Cytidine deaminase, here from a member of the Bacteroidota, is the enzyme that converts cytidine to uridine. The binder is a small helical protein of 83 residues. Structures and shifts in binding alike were computed, never measured in a lab.

Target sequence: MKNLKLEIEYRFCQLDELDGQEQELVQKAISATANSYANYSHFHVGAALLFDNGKMMIGANQENAAFPSSLCAERSAIFAAQSQCPEQAITAIAIAAKNNKGLLEDPITPCGACRQVMLEVEDRYKHPVRVFLYGTRGIYCFDSVKDLMPFSFVDANMR
Starting binder: GWSKVQNLLLNVVVLILETAGRRNEEAQKLVDELFELVRQKKPDPKKIREVIERVEKFLKERGKEDELEDYKEEIEELLEAMA

Computed backbone of the complex, before any changes:
């Protein structure tokens, strides 16, 4: 029996430690929480995507009385981007959330379904997607979605 | 410190957008000014107070000034402590 270790590097940053484009991306995710429809949970999530041409697109969670018809902020942004701008690679995503007390202190992380969708984006465009998870105490910064799913499943795993 | 004020200003941004949405020109101007202040490492406290007064007037016209009150009080306490 061999015990093995896997180390994952990530950064914990303040807004002013990010570059101007990264700050704008995070700010767009924060503002996107206002576009959320969260009648059931009152948990509002905003996401912002950065394309390889420098443009940005947002998404926000949309809840439904039939809970399986709900869509998270990440997927609402990604699916819209892939439908409207299929030729533009997504190179980064920022995520922010608020509840009835305001913006969250500790960063929220994507659920497993959203992580898998984000990972597929990396595989589709052959480009890492940087991840910025906003909280008022600081921002988790990852260089790739693979750092959120270290034993991942993509097309190569089926070959 | 300044990061705490910046985070409160970001909460105010969300409040403005929830109140008036993205197509309101006055709301968008206030949001843009707040984002500009947040991008600075040490924004001028006088400019912060001026923008918050305009936000208060904007929200008051829409019956939402009570939602700003706690943010306004906390911002002012922090600005006074740093003076």
């Amino acid at each position: 029996m061999k015990n093995l270790k896997l180390e994952i590097e990530y950064r914990f940053c303040q807004l002013d430690e990010l570059d101007g484009q990264e700050q704008e991306l995070v700010q767009k995710a924060i503002s996107a929480t206002a576009n959320s429809y969260a009648n059931y949970s009152h948990f509002h999530v905003g996401a912002a995507l950065l394309f390889d041409n420098g443009k940005m697109m947002i998404g926000a969670n949309q809840e439904n009385a039939a809970f399986p018809s709900s869509l998270c902020a990440e997927r609402s942004a990604i699916f819209a981007a892939q439908s409207q701008c299929p030729e533009q690679a997504i190179t980064a995503i920022a995520i922010a959330a608020k509840n009835n007390k305001g913006l969250l202190e500790d960063p929220i992380t994507p659920c497993g379904a959203c992580r898998q969708v984000m990972l597929e984006v990396e595989d589709r465009y052959k480009h890492p997607v940087r991840v910025f998870l906003y909280g008022t105490r600081g921002i988790y910064c990852f260089d790739s979605v693979k750092d959120l799913m270290p034993f991942s499943f993509v097309d190569a795993n089926m070959r | 410190g300044w990061s705490k004020v910046q985070n409160l200003l970001l909460n105010v941004v969300v409040l403005i957008l929830e109140t008036a949405g993205r197509r309101n020109e006055e709301a968008q101007k206030l949001v843009d000014e707040l984002f500009e202040l947040v991008r600075q490492k040490k924004p001028d406290p006088k400019k912060i107070r001026e923008v918050i007064e305009r936000v208060e007037k904007f929200l008051k016209e829409r019956g939402k000034e009570d939602e700003l009150e706690d943010y306004k009080e906390e911002i002012e306490e922090l600005l006074e402590a740093m003076a």

The starting design laid its first helix across the target, with the following loop and second helix alongside. Near the start of helix 1, the binder's Asn7 hydrogen-bonded to the target's Tyr134 and to the backbone of Thr136, while Asn11 did the same with the backbone of Leu103. Further along, Leu10, Val14 and Leu17 formed a greasy stripe against the target's Ile30, Ser31, Ala34 and Lys98, and Glu18 made a salt bridge with Lys98. In the loop, Arg22 hydrogen-bonded to Asn35 and the backbone of Ser31. On helix 2, Phe35 and Arg39 both met the target's Gln27.

## Trial 1: Asn7→Tyr + Phe35→Ser

This pair of substitutions, one on helix 1 and one on helix 2, was predicted to be strongly deleterious, so the parent stayed as it was. Asn7 had been hydrogen-bonding to Tyr134 and the backbone of Thr136, and Phe35 had been resting on Gln27. The variant's modelled placement was too uncertain to show what replaced those contacts. One plausible factor is size, since Tyr is much bulkier than Asn, but the two changes were not separated.

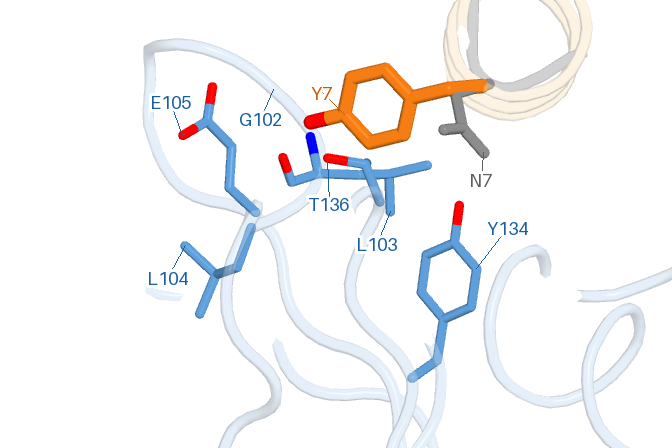
Asn7→Tyr laid onto the earlier design's pose, with the old side chain in gray, the new one in orange and target residues including Leu103, Tyr134 and Thr136 in blue. Only one of the repeated predictions is pictured each time, with dashes for its possible hydrogen bonds; some don't hold up in repeat predictions, and the text doesn't count them.

## Trial 2: Asn7→Ser + Asn11→Gln

With these two helix 1 substitutions, predicted binding was about the same, and the parent was kept. Ser7 still touched Thr136 but lost both of Asn7's hydrogen bonds. Gln11 kept the hydrogen bond to the backbone of Leu103 and also reached Gly102, while the binder's Val14 picked up Leu103. The longer Gln, still an amide, may have offset what Ser7 gave up.

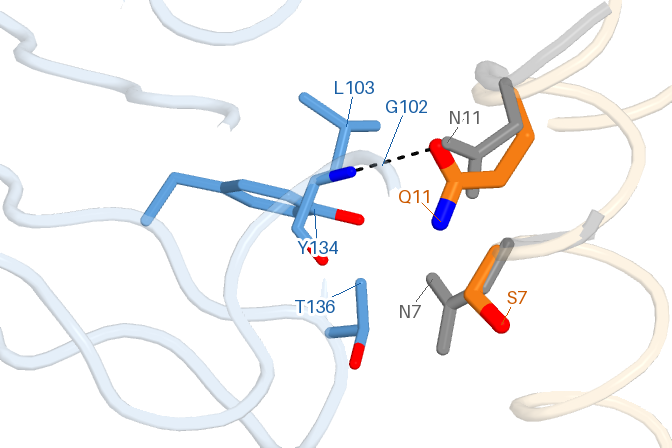
Asn7→Ser and Asn11→Gln beside the target's Gly102, Leu103, Tyr134 and Thr136.

## Trial 3: Ser3→Asn + Val38→Thr

Ser3 sits near the start of helix 1 and Val38 on helix 2; changing both was predicted to boost binding, and the pair became part of the parent. Ser3 had only grazed the target's Gln14, whereas Asn3 rested firmly against it. Val38 had brushed Leu15 and Gln27, and Thr38 hydrogen-bonded to Gln27. Nearby, the backbone of Phe35 also gained a hydrogen bond to Gln27. A likely reason is that Thr can answer a polar Gln in a way Val cannot, though the two substitutions share the credit.

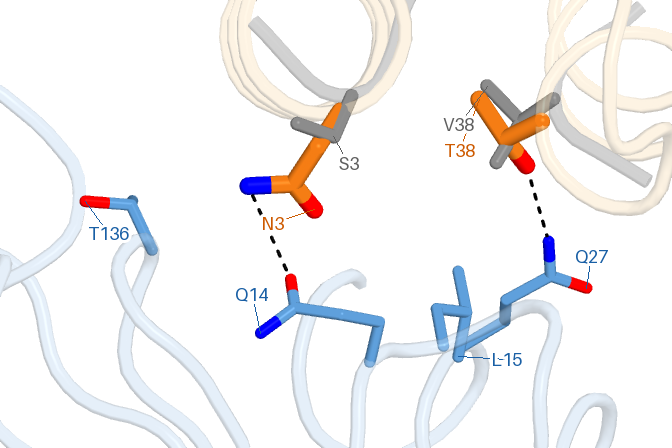
Ser3→Asn and Val38→Thr near the target's Gln14, Leu15 and Gln27.

## Trial 4: Phe35→Leu

On helix 2, this single substitution was predicted to be neutral, and Phe35 remained in the parent. Leu35 still lay against Gln27, but the hydrogen bond from the residue's backbone was gone. Swapping one nonpolar side chain for another probably changed little about how this spot suited a polar neighbor.

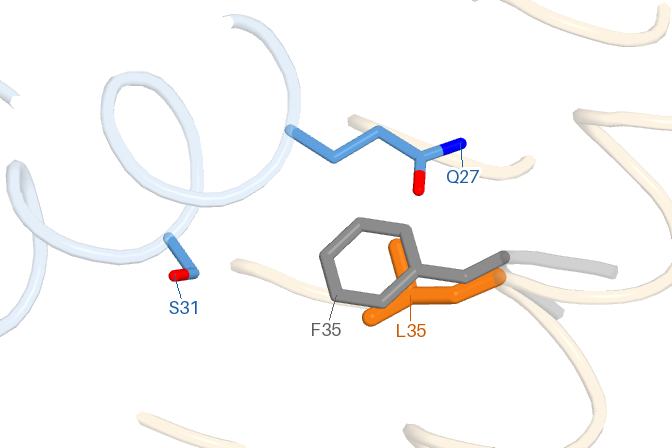
Phe35→Leu beside the target's Gln27 and Ser31.

## Trial 5: Leu10→Phe

Leu10, in the middle of helix 1's contact face, touched the target's Ile30 and Tyr134. Its replacement by Phe left predicted binding essentially unchanged, and the parent kept Leu. Phe10 held both contacts and added Leu15 and Gln27. The larger ring reached further, yet the extra contacts brought no predicted gain, and the contacts do not show why.

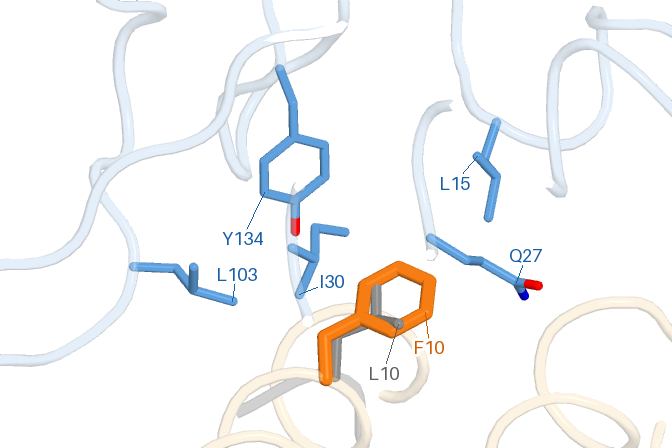
Leu10→Phe among the target's Leu15, Gln27, Ile30 and Tyr134.

## Trial 6: Arg22→Lys + Tyr71→Gln

Arg22 lies in the loop after helix 1, and Tyr71 on helix 4. Together these substitutions were predicted to diminish binding, so neither was carried forward. Lys22 kept its hydrogen bonds to the side chains of Ser31 and Asn35 but lost the one to Ser31's backbone. Gln71 gave up Tyr71's marginal touch on Lys101 and Gly102. Elsewhere, Val14 traded Ile30 for Leu103, and Glu18 came away from Ala34. Lys has fewer hydrogen-bonding groups than Arg, which may account for part of the loss.

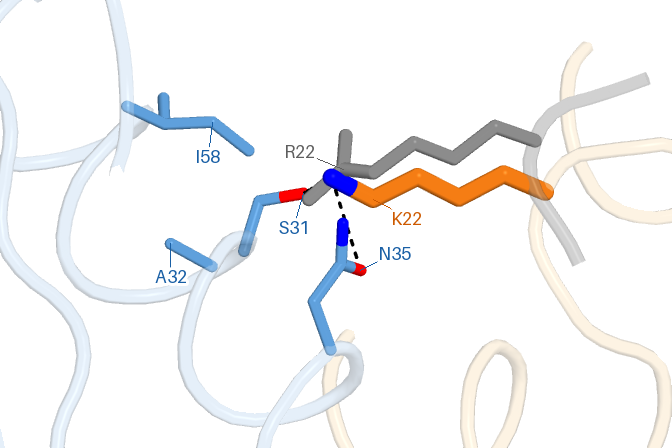
Arg22→Lys near the target's Ser31 and Asn35.

## Trial 7: Glu18→Arg + Lys41→Tyr

Predicted binding fell sharply with these substitutions, on helix 1 and in the loop after helix 2, and the parent was retained. Glu18 had formed a salt bridge with the target's Lys98. Arg18 still touched Ala34 but placed a positive charge close to that lysine. Tyr41 lost Lys41's contact with Asp16. Repulsion between like charges at position 18 is the most obvious explanation, though the loss at position 41 may have contributed.

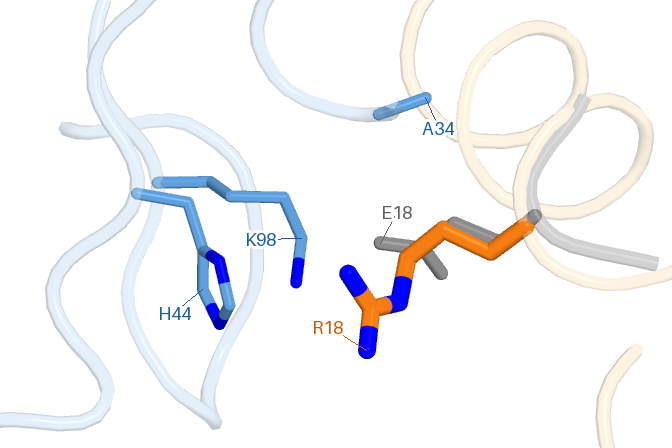
Glu18→Arg beside the target's Ala34, His44 and Lys98.

## Trial 8: Phe35→Asn

Returning to position 35 on helix 2, this substitution was predicted to be beneficial, and Asn35 joined the parent. The listed contacts hardly moved: the backbone hydrogen bond to the target's Gln27 remained, as did the packing against it, while the binder's Arg22 lost a hydrogen bond to Ser31's side chain. The gain may reflect polarity, because an amide suits the neighboring Gln better than an aromatic ring does.

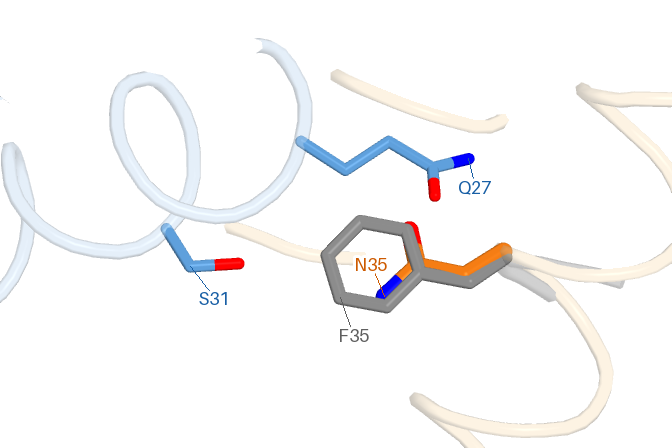
Phe35→Asn beside the target's Gln27 and Ser31.

## Trial 9: Asn11→Asp + Thr38→Ile

This combination, on helices 1 and 2, was predicted to bind much more weakly, and the parent did not change. Asp11 kept both the hydrogen bond to Leu103's backbone and the packing on Leu103. Ile38, by contrast, lost Thr38's hydrogen bond to Gln27 and merely skimmed Leu15 and Gln27. Arg22 also left the target's Asn35, and Lys41 left Asp16. Ile's inability to hydrogen-bond through its side chain fits part of the drop, but the new charge at position 11 cannot be ruled out.

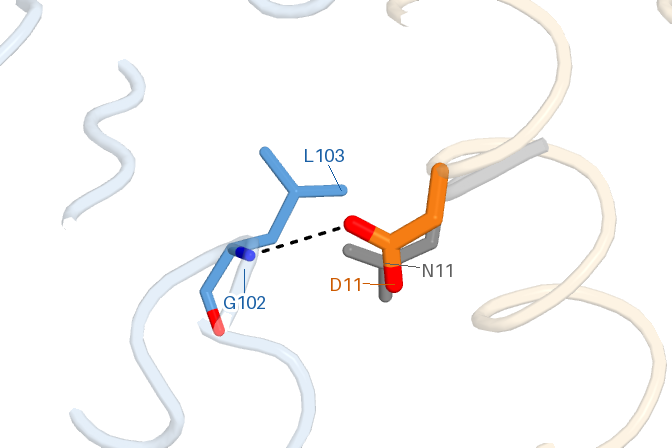
Asn11→Asp near the target's Gly102 and Leu103.

## Trial 10: Arg39→Tyr + Lys41→Arg

Arg39 is on helix 2, with Lys41 just beyond it in the loop. The two substitutions were predicted to be deleterious, and the parent carried on without them. Tyr39 still hydrogen-bonded to Gln27 and added Glu24, but its backbone lost a hydrogen bond to Gln23. Arg41 no longer made steady contact with Asp16, although it kept the positive charge. The binder's Asn35 also lost its backbone hydrogen bond to Gln27. Those scattered losses may outweigh the added contact, but the contacts do not say which change mattered more.

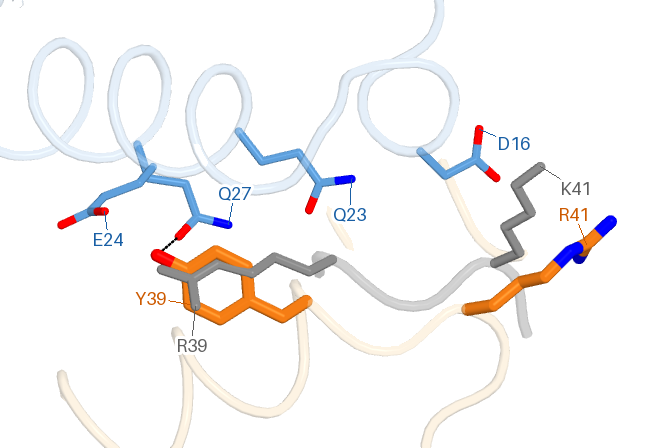
Arg39→Tyr and Lys41→Arg near the target's Asp16, Gln23, Glu24 and Gln27.

## Trial 11: Leu10→Phe + Arg22→His

Here the helix 1 change from trial 5 was paired with a new loop residue, and the combination was predicted to bind more weakly; the parent kept Leu10 and Arg22. Phe10 again added Leu15 and Gln27. His22 held on to Ser31 and Asn35 but lost the hydrogen bond to Ser31's backbone, and Lys41 lost Asp16. Since Phe10 alone had been neutral on an earlier parent, the shorter His22 is the likelier source of the loss.

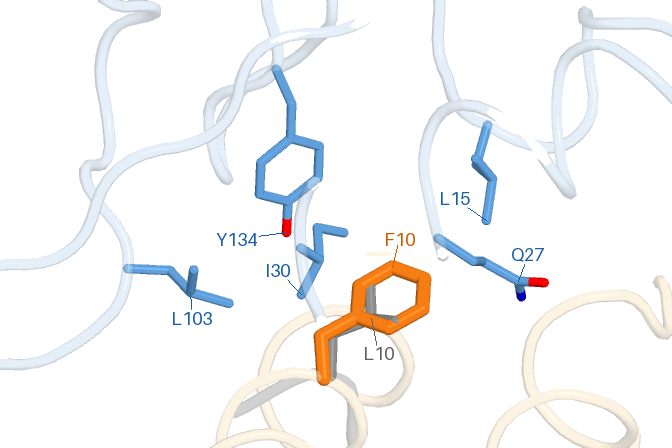
Leu10→Phe among the target's Leu15, Gln27, Ile30 and Tyr134.

## Trial 12: Glu18→Tyr + Lys41→Asp

These substitutions, on helix 1 and in the loop after helix 2, were predicted to diminish binding, and both were dropped. Tyr18 gave up the salt bridge with Lys98 and the contact with Ala34, only grazing His44 instead. Asp41 lost the target's Asp16. Elsewhere, Val14 gained Leu103 and Leu17 gained Ala34. Removing the negative charge opposite Lys98 probably hurt, while Asp41 brought an unhelpful like charge into the region of Asp16; the trial does not separate them.

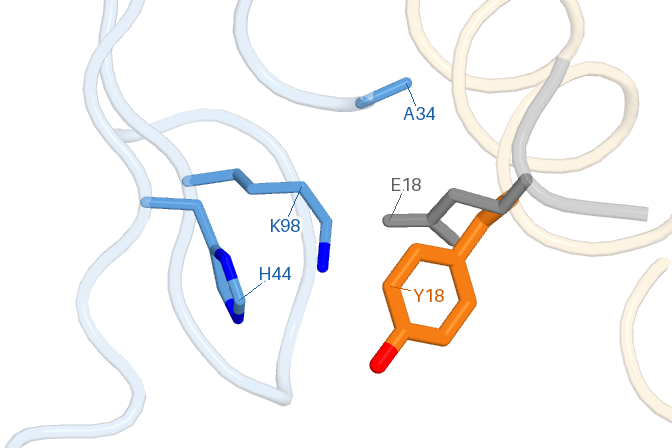
Glu18→Tyr beside the target's Ala34, His44 and Lys98.

## Trial 13: Asn7→Leu + Glu18→Leu

Placing Leu at both of these helix 1 positions was predicted to be strongly deleterious, leaving the parent untouched. Before the change, Asn7 hydrogen-bonded to Tyr134 and Thr136's backbone, and Glu18 paired with Lys98. The model gave no dependable placement afterward, so any new contacts are unknown. Leu's side chain can neither hydrogen-bond nor carry charge, which fits the size of the drop.

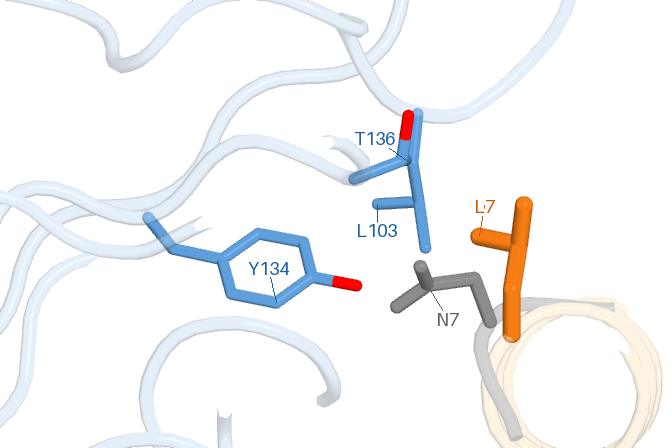
Asn7→Leu near the target's Leu103, Tyr134 and Thr136.

## Trial 14: Arg22→Val + Gln40→Tyr

Both substitutions fall in loops, one on either side of helix 2. The pair was predicted to be beneficial and entered the parent. Val22 gave up Arg22's hydrogen bonds to Asn35 and Ser31's backbone, but rested on Ala34 and Asn35, and Leu17 gained Ala34 too. Tyr40 only skimmed Asp16, and Arg39 lost its contacts with Gln27. A compact nonpolar side chain may simply suit Ala34, though Tyr40's share is unknown.

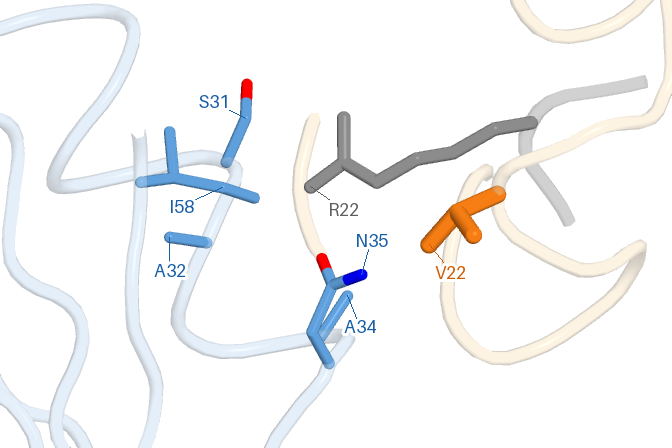
Arg22→Val near the target's Ser31, Ala34 and Asn35.

## Trial 15: Val22→Ile

This single substitution in the loop after helix 1 was predicted to be deleterious, and Val22 stayed. Ile22 kept its contact with the target's Asn35 but lost Ala34, as did the binder's Leu17. Ile is only slightly larger than Val, so the extra bulk may have been enough to disturb a close fit.

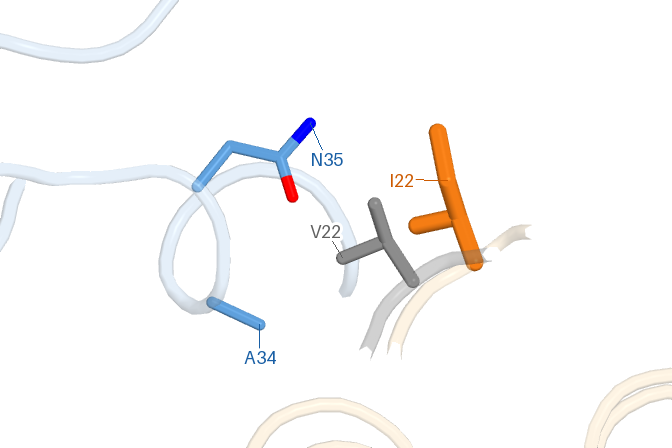
Val22→Ile beside the target's Ala34 and Asn35.

## The best design

The best design is the parent that emerged from trial 14. It carries Ser3→Asn, Arg22→Val, Phe35→Asn, Val38→Thr and Gln40→Tyr, and is predicted to bind far more tightly than the starting design.

Best binder: GWNKVQNLLLNVVVLILETAGVRNEEAQKLVDELNELTRYKKPDPKKIREVIERVEKFLKERGKEDELEDYKEEIEELLEAMA

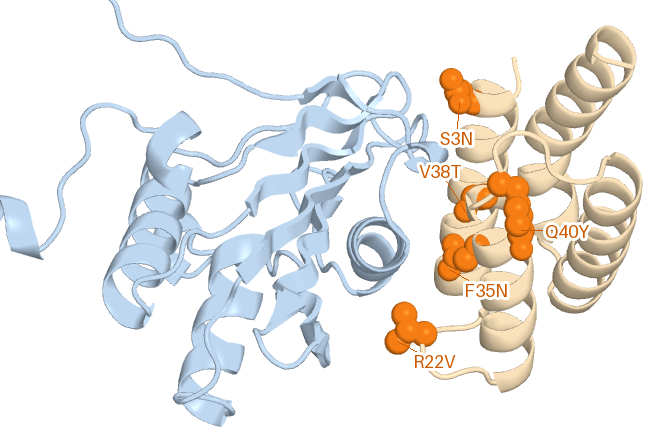
The whole final complex, with the target in pale blue, the binder in pale orange and the side chains that differ from the start shown as orange spheres.

## What this target wants from a binder

The predictions favor a first helix that mixes polar and greasy positions. Position 7 calls for a small polar residue: Asn hydrogen-bonds to Tyr134 and Thr136, Ser was tolerated alongside Gln11, and Tyr and Leu appeared only in pairs that fell sharply. Position 11 favors an amide facing Leu103, with Asp in doubt. Leu10, Val14 and Leu17 supply nonpolar contact around Ile30 and Ala34, and enlarging Leu10 to Phe gained nothing.

Position 18 favors an acid opposite Lys98. Arg, Tyr and Leu all lost there, always with a partner substitution, and a positive charge looks especially risky. At position 22 the predictions favor compact, nonpolar Val against Ala34; Ile was worse on its own, and Lys and His lost in pairs.

Around Gln27, polar side chains look best: Asn at 35, where Leu was merely neutral, and Thr at 38, where Ile came with a large loss in a pair. Asn3 beside Gln14 fits the same pattern. Keeping Arg39 and Lys41 also seems wise. Tyr, Arg and Asp at 41 all lost the contact with Asp16, though never in isolation, so charge alone does not explain that position.

More broadly, extra contacts did not guarantee a better prediction. Matching charge, polarity and size to each neighbor was the more useful guide.